Engineer: The target is a DUF2442 domain-containing protein from Eubacteriales: MVFGRHTMETILKAVTPLLDYRLALTFRNGSSAVVNMERRVRTLRFARLASPQVFSSVKADGDKVVWQDGGMSFGVYFHELLDAMLME

The starting design is a 93-residue minibinder: QKKVKLSIRKIRLSEDFSRLTIKVDDFEHPDDLEVTIPLPPEQREAYKKAFDAAGIDFDKLIEELKKRPGKGEISYTLPAKDVKDLLRALLSN

Predicted structure:
Amino acid sequence: MVFGRHTMETILKAVTPLLDYRLALTFRNGSSAVVNMERRVRTLRFARLASPQVFSSVKADGDKVVWQDGGMSFGVYFHELLDAMLME
Amino acid sequence: QKKVKLSIRKIRLSEDFSRLTIKVDDFEHPDDLEVTIPLPPEQREAYKKAFDAAGIDFDKLIEELKKRPGKGEISYTLPAKDVKDLLRALLSN
């Protein structure tokens, strides 16, 4: 039995907002990604990210990427974000 | 929903051989997603397994990229599902 070992769905270490609708993600295994959300902001699911205040509120929460919109939170699992990036 | 489409993956090895960078885009939307993974020796078997599942010979890929470190890139065209599975395996390893 291993305490503290994260072999489960806690893959995100941090998420940082960058300029031009980009997100910098760091993963617990030392990997990183840059995700360009510019096109996704024009979809219903991510339209709230057009607000700079909402966009910049981004944080990692386990395997979710979460934002705050006026005290209300919303998010997306990373695998769902990845799926969205790979679909048109 | 998900259907077969062309996904261009461009893979580059860093100059010091320590990191592999994968750009996932198509002809119309370059720079949508870029992933960088570290290549420590203890993770080699897991990476090889992940790339094998996508039909990519990891050892041969690295051998070819080492010929032009930092500048060479190798492109693959894979179904979007295979790209997603590969990236999930690499990032959650």

How does it sit?

Analyst: Its third strand pairs with target S32 and V34, while loop residue D32 forms salt bridges with target R39 and R40. Its third helix lies across target F27, F78, L82 and L86. All structures and outcomes here are computed, with no experimental confirmation.

Engineer: How do binder mutations D32G and V35G change predicted affinity?

Analyst: They probably lower it. G32 keeps the backbone hydrogen bond to target N36 but loses the salt bridges and contact with target M85, and the binder repositions. Glycine may also loosen the strand at 35, so neither mutation takes the blame alone.

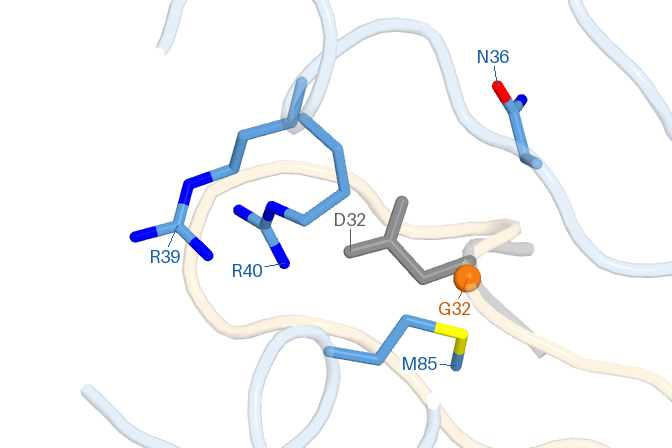
D32G near target N36, R39, R40 and M85, with the old side chain gray, the new one orange and target residues blue. The close-ups each come from a single predicted structure, whose polar contacts are dashed; the discussion ignores those that don't recur across predictions.

Engineer: What does D32A alone do in the model?

Analyst: It leaves predicted binding about as is. Alanine also gives up the salt bridges while keeping the backbone bond, so those charge pairs appear dispensable.

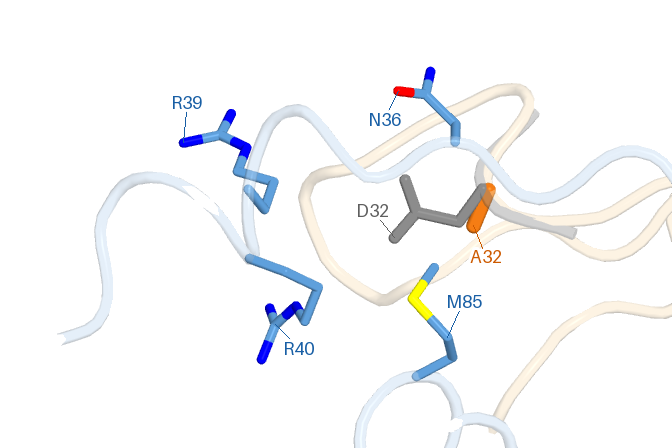
D32A beside target N36, R39, R40 and M85.

Engineer: Is the L91F variant expected to bind worse than the parent sequence?

Analyst: Yes, worse. In the third helix, phenylalanine keeps leucine's contacts with target F27, F78 and N29, but binder K84 leaves target L82. The ring may unsettle the helix's fit.

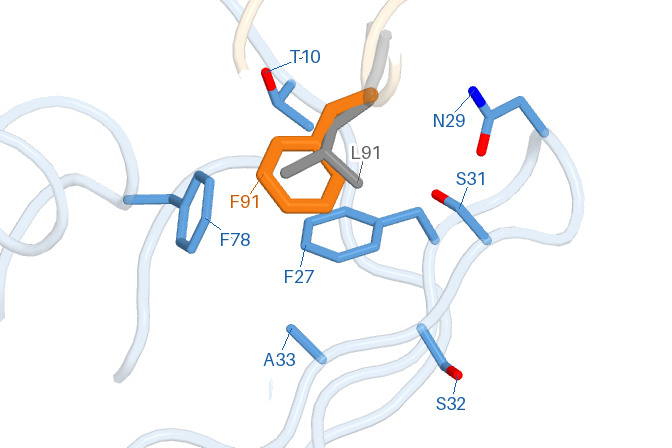
L91F among target F27, N29 and F78.

Engineer: Is binding gained or reduced with L91Y?

Analyst: Greatly reduced, in the prediction. Tyrosine reaches target T10 and hydrogen-bonds to the target S32 backbone, but the binder moves, and its 90 and 91 lose their bonds to target N29. Accommodating the hydroxyl seems to cost the original arrangement.

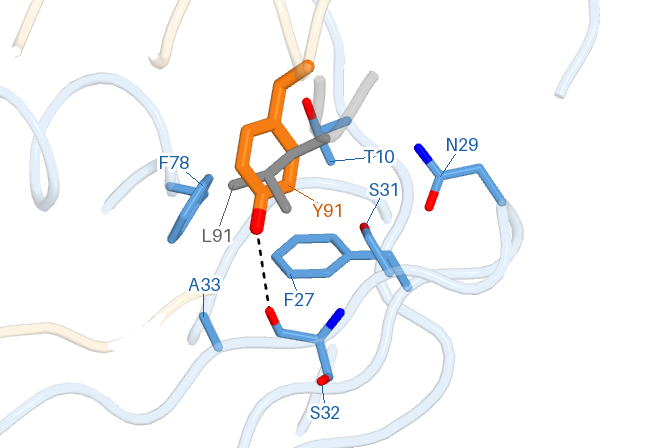
L91Y with target T10, F27, S32 and F78.

Engineer: Would Q43R disrupt binding?

Analyst: No, it is predicted to enhance it. Glutamine in the first helix only grazes target N29, whereas the longer arginine rests against it and hydrogen-bonds to its backbone, plausibly adding an anchor. Q43R joins the parent sequence.

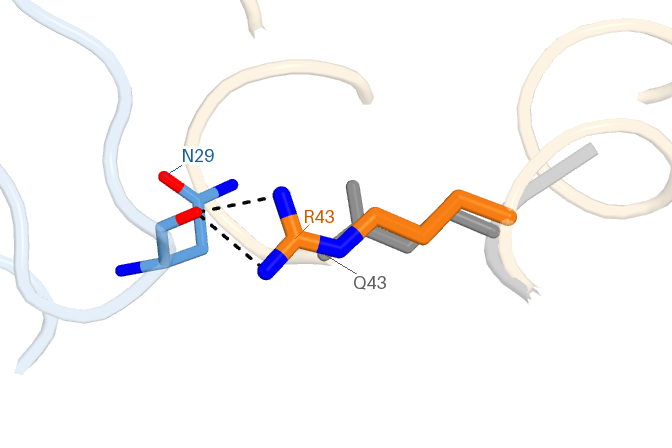
Q43R next to target N29.

Engineer: How should D31N with L91F rank against that parent sequence?

Analyst: Below it in predicted binding. Loop residue N31 gains a hydrogen bond to target R22, and F91 reaches target M8, E9 and T10. However, binder 90 and 91 release target N29, and 84 and 88 leave target L82. These losses may outweigh the gains.

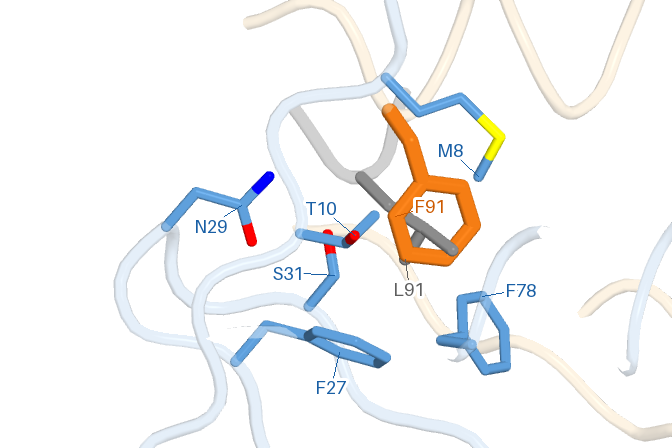
L91F amid target M8, T10, F27 and F78.

Engineer: How does the binder's H29N change affinity?

Analyst: The prediction is essentially unchanged. Asparagine preserves this loop position's hydrogen bond and contact with target R39, so the ring seems unnecessary.

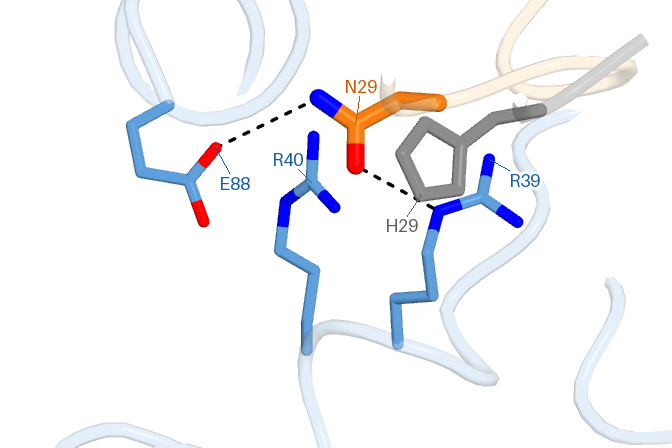
H29N near target R39, R40 and E88.

Engineer: Briefly, what is the effect of K3R with L90N?

Analyst: They sharply erode predicted binding. Loop position 3 stays marginal, while N90 keeps its backbone bond to target N29 and adds one to target S31. The contacts don't explain the drop.

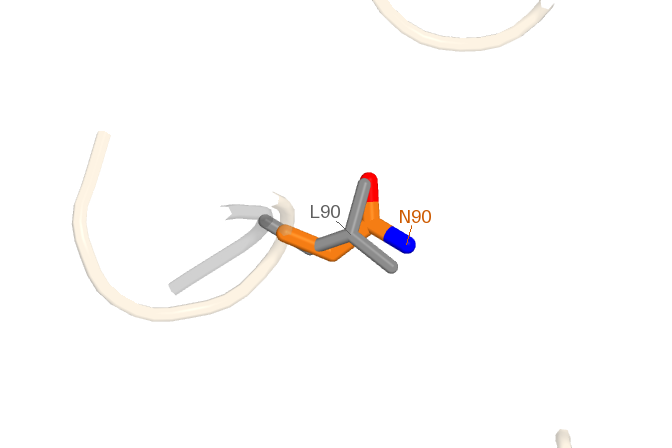
L90N, with no target residue close enough to draw.

Engineer: Is the variant with L91K and N93D a worse binder?

Analyst: Yes, far worse as modelled. Lysine retains leucine's contacts and adds a hydrogen bond to target S31, but binder 84 and 88 lose target L82. Terminal D93 only brushes target E9 and N29. A charge beside target F27 and F78 is probably costly, though D93 may contribute.

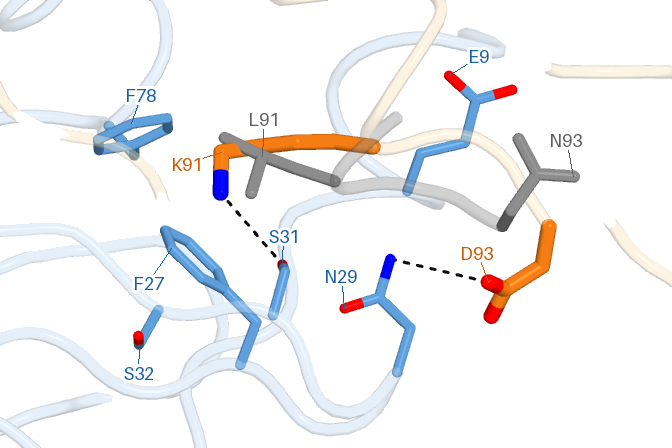
L91K and N93D around target E9, F27, S31 and F78.

Engineer: Do L6Y and V35E gain or reduce binding?

Analyst: Computed binding is greatly reduced. Position 6, in the first strand, makes no lasting target contact either way, and 35 still only skims target S32 and A33. Binder K84 loses target L82, but that explains little. Glutamate, a poorer strand former than valine, might disturb the fold.

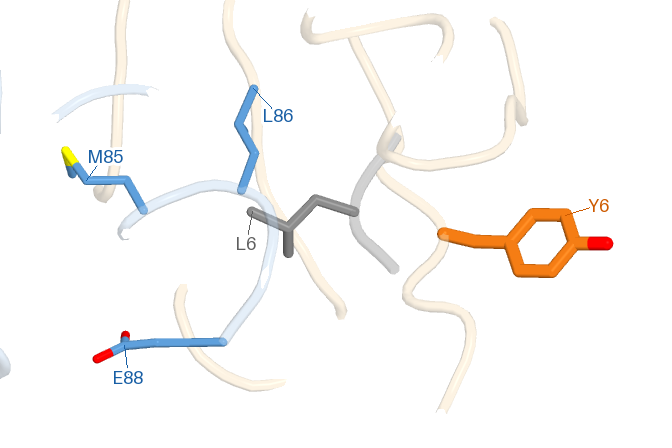
L6Y near target M85, L86 and E88.

Engineer: Would V83W with R88W disrupt binding?

Analyst: No, predicted binding improves, and both enter the parent sequence. In the third helix, W88 extends from arginine's contact with target L82 to target I11, F78 and H79. W83 largely withdraws from target L86, which binder L33 and L87 now touch. The broad tryptophan at 88 plausibly suits this mostly hydrophobic patch, but its effect isn't isolated.

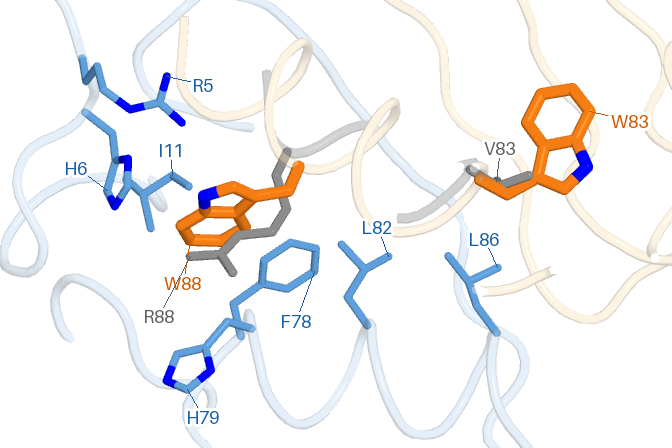
R88W and V83W with target I11, F78, H79, L82 and L86.

Engineer: Where does D32K with P38N rank?

Analyst: Below the parent sequence, by prediction. Lysine trades the salt bridge with target R39 for bonds to the target M85 and E88 backbones. In the third strand, N38 replaces proline's packing against target G30 and S31 with a hydrogen bond to G30. Binder W88 also loses target F78 and L82. Either lost packing or positive charge near the arginines could be responsible.

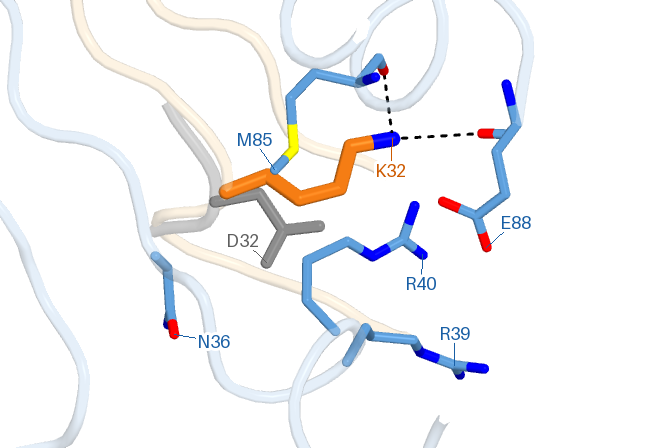
D32K facing target R39, R40, M85 and E88.

Engineer: How does V4P change affinity?

Analyst: It probably stays the same in the model. Neither residue holds the target from this loop, which apparently tolerates proline.

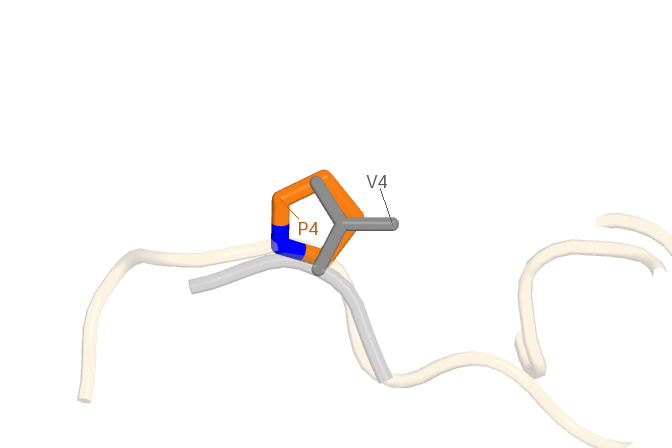
V4P, with no target residue near enough to show.

Engineer: What happens to binding with V35I and L90Y?

Analyst: It erodes badly in the prediction. I35 remains peripheral and Y90 keeps the backbone bond to target N29, but binder L87 loses target L82 and binder D32 loses target M85. The extra bulk may disturb the binder's own packing.

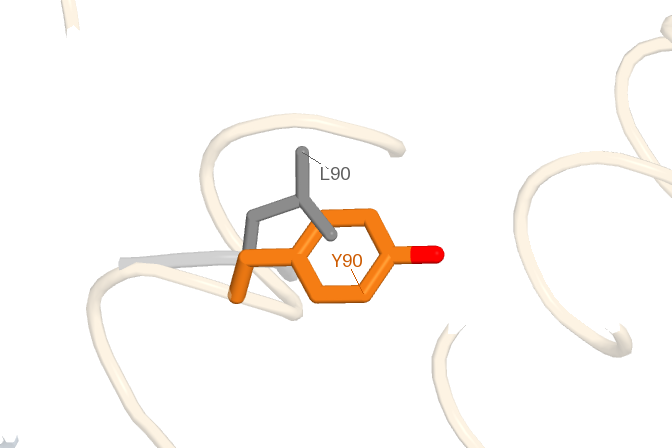
L90Y, with no target residue within drawing range.

Engineer: Is D32E with L87F worse than the parent sequence?

Analyst: No, their predicted binding is comparable. Glutamate pairs with target R40 as well as R39, while binder H29 lets go of R39. F87 covers target L82 and L86 just as leucine does, so these look like even exchanges.

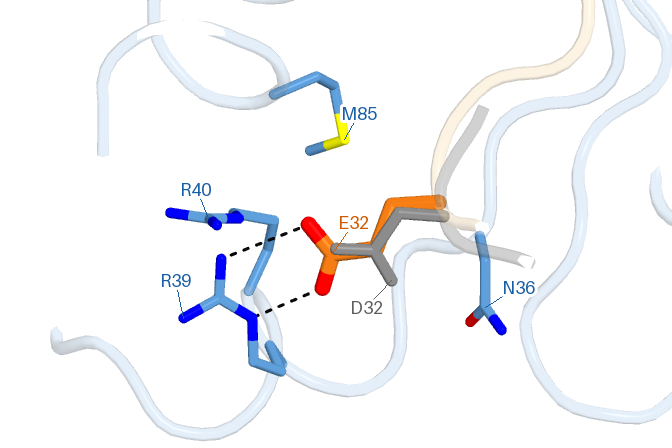
D32E beside target N36, R39, R40 and M85.

Engineer: Is binding gained or reduced with E34W?

Analyst: Reduced, according to the model. The strand's backbone bond to target V34 survives, and tryptophan adds no contact. The contacts leave the decline unexplained.

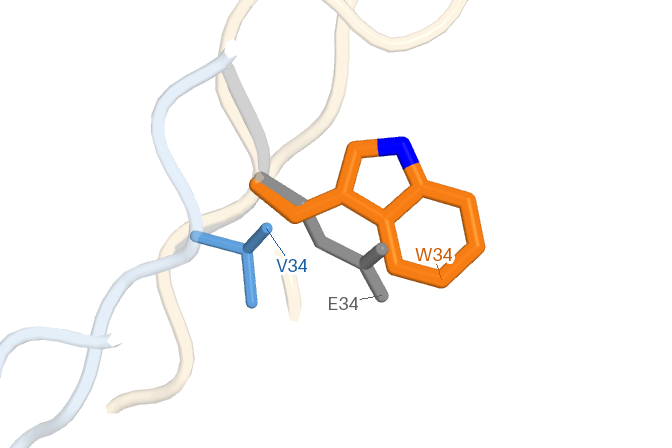
E34W opposite target V34.

Engineer: Would L33I with L91F disrupt binding?

Analyst: No, predicted binding looks undisturbed. Strand residue I33 swaps target L86 for A33, and F91 adds target L82 to leucine's contacts as binder L87 loses it. Phenylalanine's effect at 91 seems to depend on its surroundings.

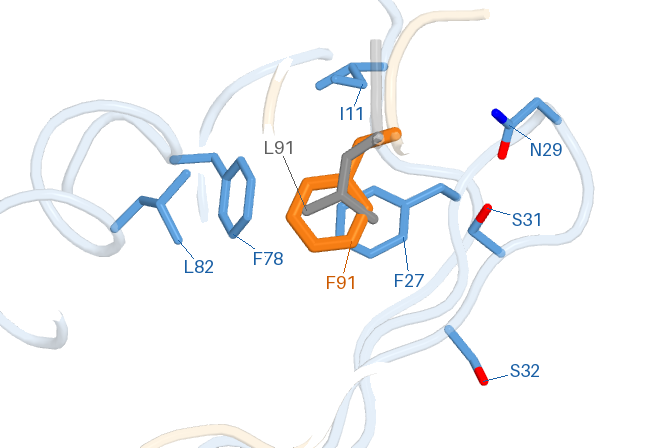
L91F among target F27, N29, F78 and L82.

Engineer: Which design is best overall?

Analyst: The one carrying Q43R, V83W and R88W, predicted to bind better than the start through a confidently modelled interface: QKKVKLSIRKIRLSEDFSRLTIKVDDFEHPDDLEVTIPLPPERREAYKKAFDAAGIDFDKLIEELKKRPGKGEISYTLPAKDWKDLLWALLSN

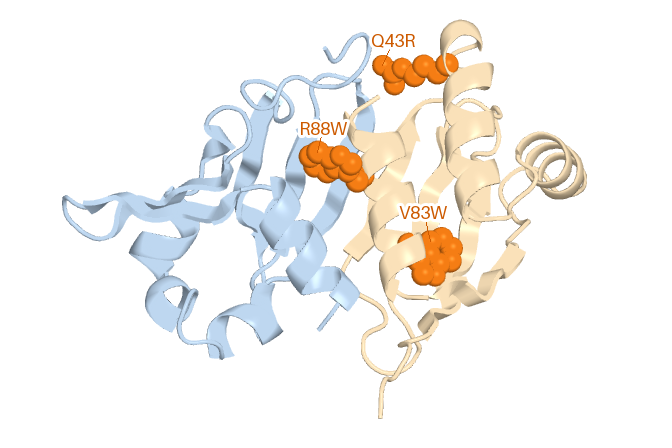
The final complex, with the target pale blue, the binder pale orange and side chains that differ from the start as orange spheres.

Engineer: What does this target want from a binder?

Analyst: The predictions favor backbone pairing from binder 32, 34 and 36 to target N36, V34 and S32, alongside a helix covering the hydrophobic patch. That helix does best with leucine at 91 against target F27 and F78, leucine or phenylalanine at 87 against target L82 and L86, and tryptophan at 88, introduced together with W83. Arginine at 43 and the backbone at 90 and 91 hold target N29. Binder 32 needs no charge, and 29 accepts histidine or asparagine.

They disfavor tyrosine at 91 and tryptophan at 34, and phenylalanine at 91 never comes out ahead. Lysine at 32 or 91 and replacements for V35, P38 or L90 also warrant caution, though that evidence comes only from paired mutations.